Mutating an antibody Fv against a DUF2188 protein

The target is a DUF2188 domain-containing protein from Oxalobacteraceae: MHAYIVKTGDGYLYPFADDVSLTDKEDQAGHFLSMDEAHRVAQGRGYREGSYEVLAVEVDERRLIRQ

The starting Fv, numbered sequentially along its heavy and light chains: VH: QVQLVQSGAEVKKPGASVKVSCKAFGYTFTDSFMHWVRQAPGQGLEWVGWINADKGKTRYAQKFQGRVTMTRDTSISTAYMELSRLRSDDTAVYYCARIWDPSLWGFDSWGQGTMVTVSS VL: DIQMTQSPSSVSASVGDRVTIACQASQYIYGFLNWYQQRPGKAPQLLIYKASNLLSGVPSRFSGSGSGTDFTLTINSLQPEDFATYYCQQMFQSPATFGGGTKLEIK

Computed backbone of the complex, before any changes:
């Protein structure tokens, strides 16, 4: 299972609405359901294309939500 | 189980300061940010700010900038919120809250709340 | 700032009823919308994240739908413990903002 995270030059996007809430801990980076979602949020926070990376990470299957 | 236990109710006069504590149990305190959210009586919820428990970095909502200070003591897994120059419209329940699961993007743990009453 | 408008502000209903609560964002927030339940004298509790995903342990009678600007929370077969105030919250753009709440009262 994969989720997506956003890495910037200053750290990973934290799962909050604040454009300055960054963490240097990859396992605390906000999970996105798709690459498109990750790009939309990064760009909505003002990051230009090329200034951040969208990375795939493996997610524990026990965290799956079937709703 | 994750638990956030806050300090007891406070009654203050206008112009005073209040410091509310939030002690964390059941997780590694430095793994996440601690948020503070308040609720005036009969009103909705208002985000006050966050502290990065690991690094001590803070961010505050603009309306509280200059009056709020968030700190923590990692040795006792405790976050603090201090609000100064209190006014009667600061009367509210103050909650600490956190985002545990990074996939949720939501406050999935809350303290029990601390009532702060500011009366002249 | 993104304004979150909830309707109705209160609703009276009976045990067993189906209740729908609406939330509208002043700007497009995609699916970054959470729902919280707050019982009297208690802290809010997260029910639904990213518009439609139930937290583990939340009864299946709760469901969320919508994207963009218009969202709904639906409670099927209302139970006595469901009488509370419900808040939506956007998590798309700073500052994170909450709706004004919907109080669900027993009829």
């Amino acid at each position: 299972m994969h989720a997506y995270i956003v890495k910037t030059g200053d750290g990973y996007l934290y799962p909050f609405a604040d454009d300055v809430s960054l963490t240097d801990k990859e396992d605390q980076a906000g999970h996105f359901l798709s690459m498109d979602e990750a790009h939309r949020v990064a760009q909505g926070r003002g990051y230009r294309e090329g200034s951040y990376e969208v990375l795939a990470v493996e997610v524990d299957e026990r965290r799956l939500i079937r709703q | 189980q994750v638990q956030l236990v806050q300090s007891g109710a406070e009654v203050k006069k206008p112009g005073a300061s209040v410091k509310v504590s939030c002690k964390a149990f059941g997780y590694t305190f430095t793994d996440s940010f601690m948020h503070w959210v308040r609720q005036a009586p009969g009103q909705g919820l208002e985000w006050v700010g966050w502290i990065n428990a690991d690094k001590g970095k803070t961010r505050y909502a603009q309306k509280f900038q200059g009056r709020v200070t968030m700190t923590r003591d990692t040795s006792i897994s405790t976050a603090y919120m201090e609000l100064s120059r209190l006014r009667s419209d600061d009367t509210a329940v103050y909650y600490c809250a956190r985002i545990w699961d990074p996939s949720l993007w939501g406050f999935d743990s809350w303290g029990q709340g601390t009532m702060v009453t500011v009366s002249s | 700032d993104i304004q979150m408008t909830q309707s109705p502000s209160s609703v009276s209903a009976s045990v067993g009823d189906r209740v729908t609560i609406a939330c509208q964002a002043s700007q497009y927030i995609y699916g970054f919308l959470n729902w919280y339940q707050q019982r009297p004298g208690k802290a809010p509790q997260l029910l639904i994240y990213k518009a439609s995903n139930l937290l583990s342990g939340v009864p299946s009678r709760f469901s969320g739908s919508g994207s963009g600007t218009d969202f709904t929370l639906t409670i099927n077969s209302l139970q006595p413990e469901d009488f509370a105030t419900y808040y939506c919250q956007q998590m798309f753009q700073s500052p994170a903002t909450f709706g004004g709440g919907t109080k669900l009262e027993i009829k």

All structures and changes in binding described here are computed predictions, not measurements.

Candidate 1. Problem: Do heavy I99F and light L54H bring about stronger binding than the starting design's? Solution: No, predicted binding weakens. Heavy I99 rests against target P15 and F16, while light L54 has no steady contact. The mutant cannot be placed reliably, so crowding by the larger ring is only a guess.

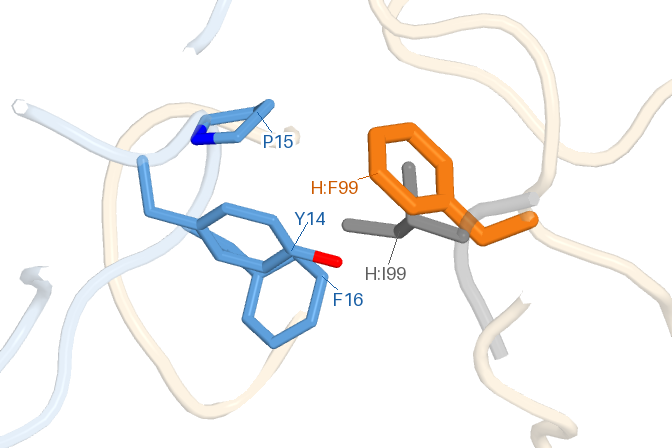
Heavy I99F beside target Y14, P15 and F16, with the old side chain gray, the new one orange and target residues blue. Each close-up shows one of several predicted models, with close polar atoms joined by dashes; the description keeps to bonds found in a majority of the models.

Candidate 2. Problem: Quick check on heavy W105I with light K50H and M91F: gain, loss, or wash? Solution: A predicted loss. Heavy W105 and light K50 both hydrogen-bond to the backbone of target H31, light K50 pairs with target E37, and light M91 touches target F16. The new contacts are uncertain, but isoleucine's side chain cannot hydrogen-bond and histidine is mostly uncharged.

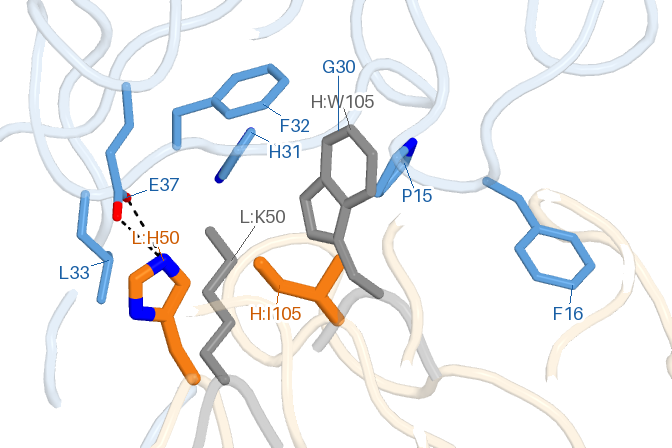
Heavy W105I and light K50H with target F16, H31 and E37.

Candidate 3. Problem: Compared with the best design so far, do heavy F107G and light S56R improve binding? Solution: No, computed binding declines. Heavy F107 lies against target F16, and light S56 grazes target I65. No dependable structure emerges, though glycine would plausibly leave a hollow beside the target's ring.

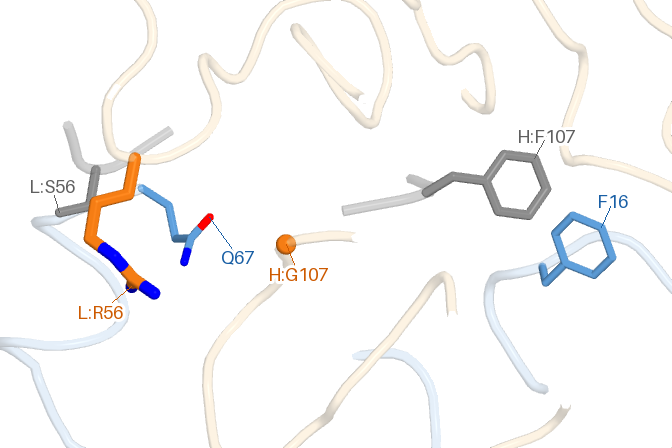
Heavy F107G and light S56R with target F16 and Q67.

Candidate 4. Problem: Is heavy S103D with light L54N an upgrade? Solution: No, a predicted downgrade. Heavy S103 sits against target H31, whereas light L54 has no regular partner. A charge may be unwelcome in that close contact, but the mutant's placement is too uncertain to tell.

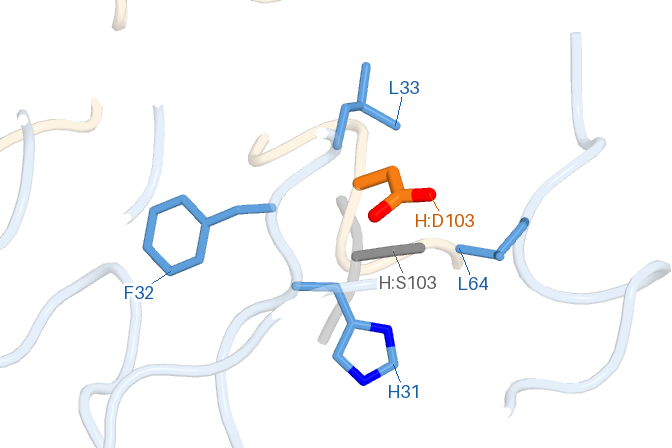
Heavy S103D with target H31, L33 and L64.

Candidate 5. Problem: Would you expect heavy W50N and W105Y with light A96L to loosen the binder's hold? Solution: Yes, the modelled hold loosens. All three original residues touch target F16, and heavy W50 also hydrogen-bonds to target D18. Shrinking two side chains and enlarging the third may misshape this pocket, although the new arrangement is unresolved.

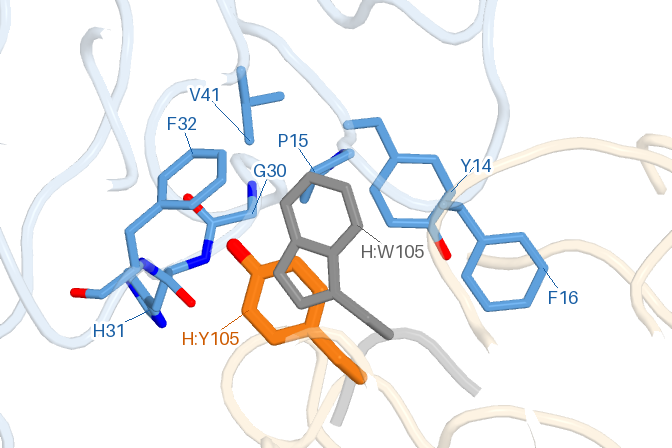
Heavy W105Y with target P15, F16, H31 and F32.

Candidate 6. Problem: Do heavy N52G and D54E produce stronger binding? Solution: No, binding is predicted to weaken. In CDR-H2, heavy N52 brushes target L22, and heavy D54 forms a salt bridge with target K25 near the negative target D24. Glutamate keeps the charge, so altered reach or a floppier loop may be responsible, but no reliable structure settles it.

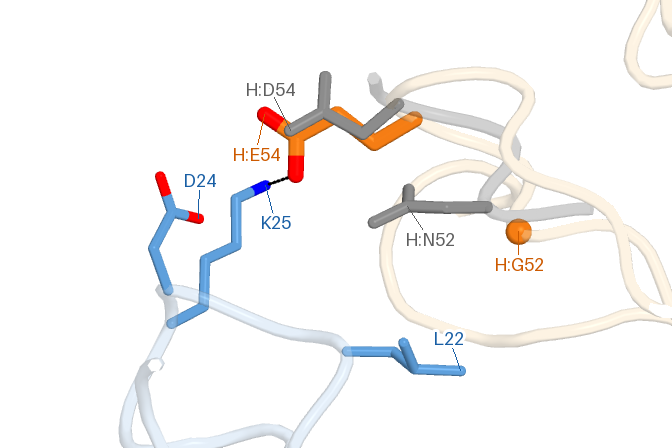
Heavy N52G and D54E with target L22, D24 and K25.

Candidate 7. Problem: Light S56V with F92D: gain, loss, or wash? Solution: A predicted gain, and both mutations carry forward. Light V56 settles against target I65, which serine only grazed. In CDR-L3, light D92 trades phenylalanine's contact with target V41 for a salt bridge to target R40. Either the nonpolar match or the charge pair could explain the gain.

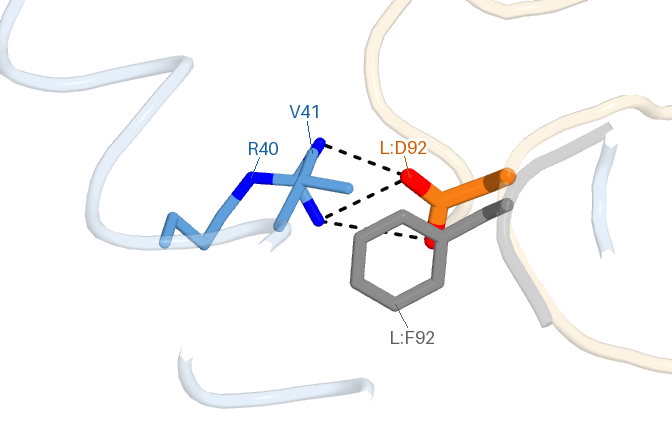
Light F92D with target R40 and V41.

Candidate 8. Problem: Against this new best design, do light Y30F and V56S improve binding? Solution: No, predicted binding declines sharply. Light Y30, which leans on target R40, loses its hydroxyl, and the valine touching target I65 reverts to serine. Both could matter, and the mutant gives no trustworthy contacts to separate them.

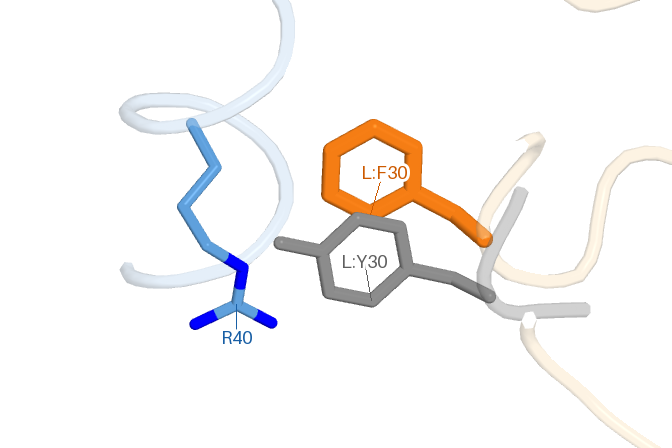
Light Y30F with target R40.

Candidate 9. Problem: Are heavy H35V and W50Y with light L55W an upgrade? Solution: No, a large predicted downgrade. Heavy H35 and W50 flank target F16, while light L55 just reaches target R66. The new geometry is uncertain, but the smaller heavy-chain residues may open up the pocket.

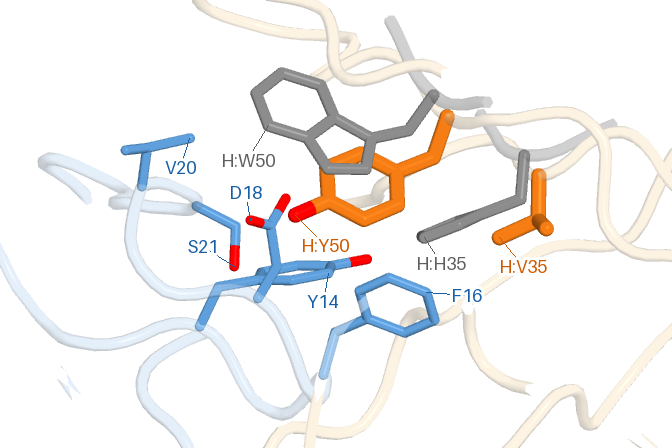
Heavy W50Y and H35V, overlaid on the earlier design's pose, with target F16, D18 and S21.

Candidate 10. Problem: Should heavy W100Q and P102Y loosen the hold? Solution: Yes, the computed hold loosens greatly. Heavy W100 only skims target Q28, but heavy P102 rests on target H31, and their backbones share a hydrogen bond. Proline may brace CDR-H3 for that bond, though the mutant loop cannot be positioned with confidence.

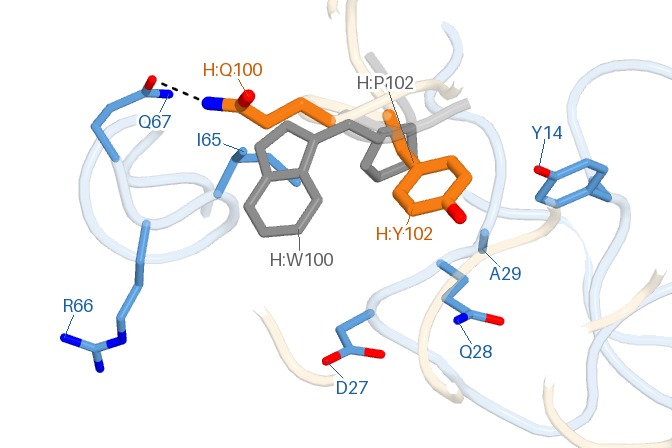
Heavy P102Y and W100Q with target Y14, Q28 and R66.

Candidate 11. Problem: Do heavy D101E and S103T with light Y30H bring about stronger binding? Solution: Yes, much stronger predicted binding, and all three carry forward. Heavy D101 hardly reaches target R63 and L64, whereas the longer glutamate lies against both and forms a salt bridge with the arginine. Heavy T103 keeps serine's hydrogen bond to target H31 and also touches target L64, probably helped by its extra methyl. Light H30 stays against target R40 and adds a hydrogen bond to it. Elsewhere, light Q37 gains a hydrogen bond to target R66, while light D92 loses its salt bridge. No single mutation can claim the credit.

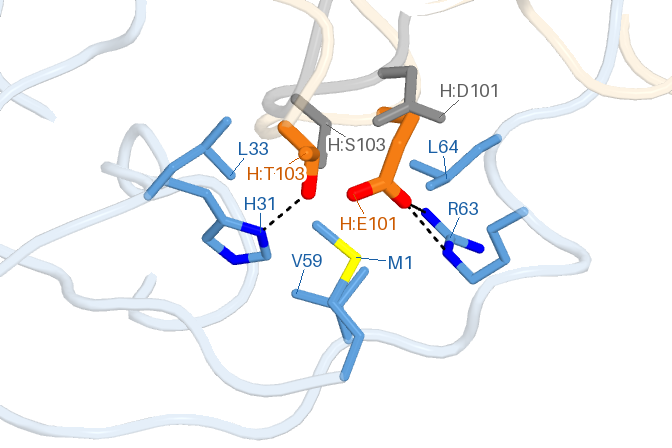
Heavy S103T and D101E with target H31, R63 and L64.

Candidate 12. Problem: Heavy D54S and I99T with light F32R: gain, loss, or wash? Solution: A large predicted loss, with no clear binding arrangement. Serine removes the charge paired with target K25, and threonine adds polarity beside target Y14 and P15. Light F32 covers target F32, E37 and V41, a partly nonpolar patch that may suit arginine poorly.

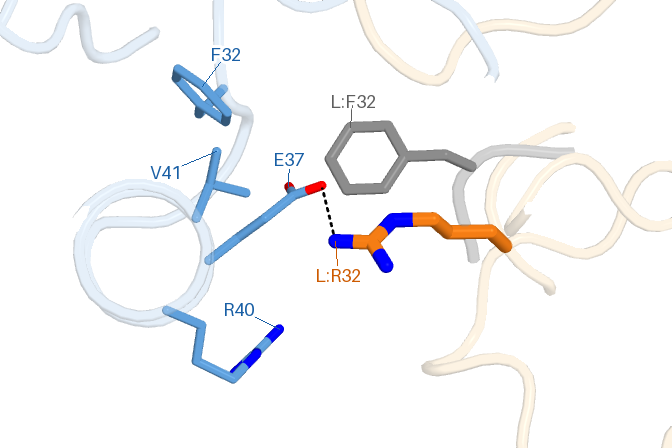
Light F32R with target F32, E37, R40 and V41.

Candidate 13. Problem: Compared with the best design so far, do light F32Y and M91Q improve binding? Solution: No, predicted binding is on a par, and neither is kept. Light Y32 retains target F32, leaves target V41, and hydrogen-bonds to target E37 and the backbone of target L33. Light Q91 still touches target F16 and bonds to the backbone of target A17. Light S94 loses its own bond there, while light D92 regains its salt bridge. The added polar contacts may merely repay the lost ones and the cost of shedding water.

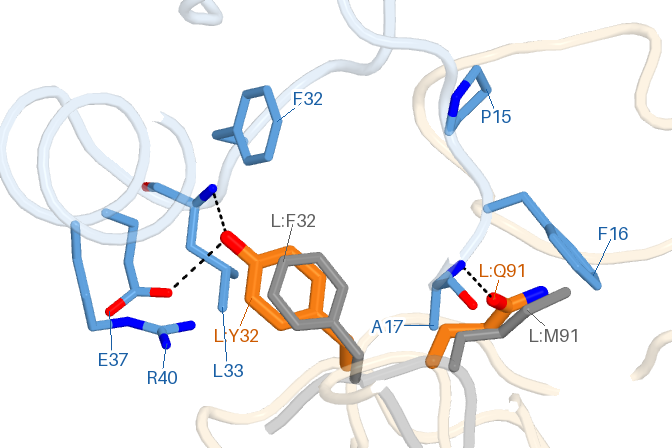
Light F32Y and M91Q with target F16, A17, L33 and E37.

Candidate 14. Problem: Is heavy R59A with light Q93G an upgrade? Solution: Yes, a predicted upgrade, and both carry forward. Heavy R59 touches target V20 and forms salt bridges with target D18 and D19, all of which alanine gives up. Light position 93 grazes target A17 before and after. Nearby, light S94 swaps its backbone bond with target A17 for contact with target D18, and light D92 pairs again with target R40. Glycine may let CDR-L3 resettle, but the contacts do not clearly explain the gain.

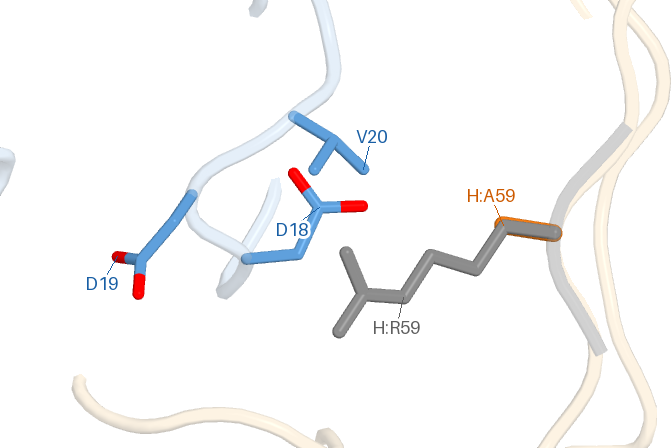
Heavy R59A with target D18, D19 and V20.

Candidate 15. Problem: Would you expect heavy W100V and T103S with light D92Y to loosen the hold? Solution: Yes, the modelled hold loosens markedly. Heavy W100 by now lies against target R63 and makes a backbone hydrogen bond to it; valine has no steady contact. Heavy S103 keeps target H31 but loses target L64, and light Y92 exchanges the salt bridge for contact with target V41. Several light-chain contacts with target I65, R66 and Q67 also vanish, suggesting a weaker grip on the target's tail.

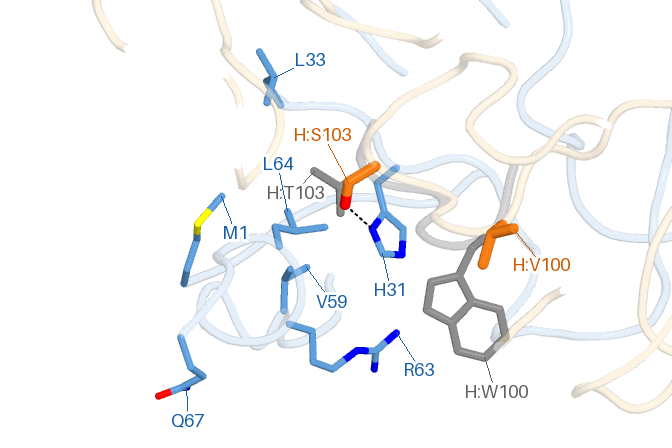
Heavy T103S and W100V with target H31, R63 and L64.

Candidate 16. Problem: Do heavy H35L and W105I strengthen binding? Solution: No, predicted binding weakens greatly. Both original rings touch target F16, and heavy W105 also spans target P15, G30 and F32. The mutant's contacts are uncertain, but aliphatic side chains probably cannot replace those flat surfaces, and they offer no hydrogen bond to target H31.

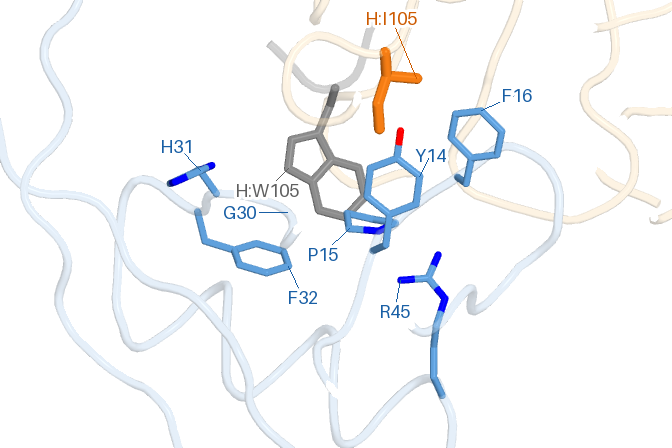
Heavy W105I with target P15, F16, H31 and F32.

The best design overall is candidate 14, predicted to bind far better than the start. It carries heavy R59A, D101E and S103T, and light Y30H, S56V, F92D and Q93G.

Its sequence: VH: QVQLVQSGAEVKKPGASVKVSCKAFGYTFTDSFMHWVRQAPGQGLEWVGWINADKGKTAYAQKFQGRVTMTRDTSISTAYMELSRLRSDDTAVYYCARIWEPTLWGFDSWGQGTMVTVSS VL: DIQMTQSPSSVSASVGDRVTIACQASQYIHGFLNWYQQRPGKAPQLLIYKASNLLVGVPSRFSGSGSGTDFTLTINSLQPEDFATYYCQQMDGSPATFGGGTKLEIK

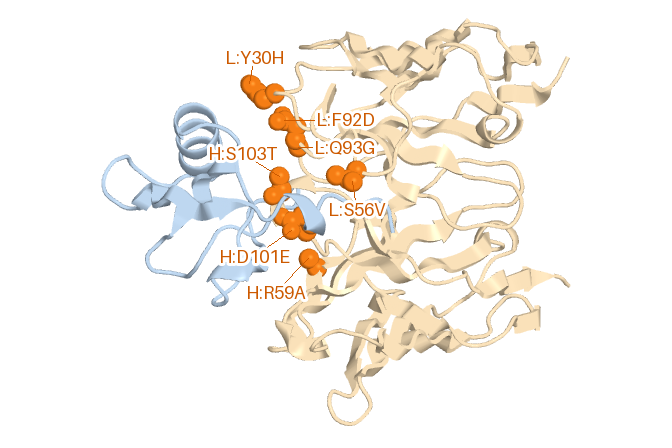
The final complex, with the target pale blue, the binder pale orange and side chains that differ from the start as orange spheres.

What, then, does this target want? The predictions favor keeping the largely aromatic enclosure of target F16: heavy H35, W47, W50, W105 and F107, with light M91 and A96. They also favor retaining heavy P102, heavy W105 and light K50 as hydrogen-bond partners for the backbone of target H31, and an aromatic ring at light position 32.

Around that core, they favor gripping the target's tail with heavy W100, a long acidic side chain at heavy 101, threonine at heavy 103 and a small hydrophobic residue at light 56. Target R40 appears well served by the polar light H30 and D92, while the salt bridges of heavy R59 seem dispensable.

Because mutations come in groups, these preferences are inferences. With that caution, the predictions argue against shrinking the rings around target F16, replacing the CDR-H3 proline, or assuming that more hydrogen bonds must mean tighter binding.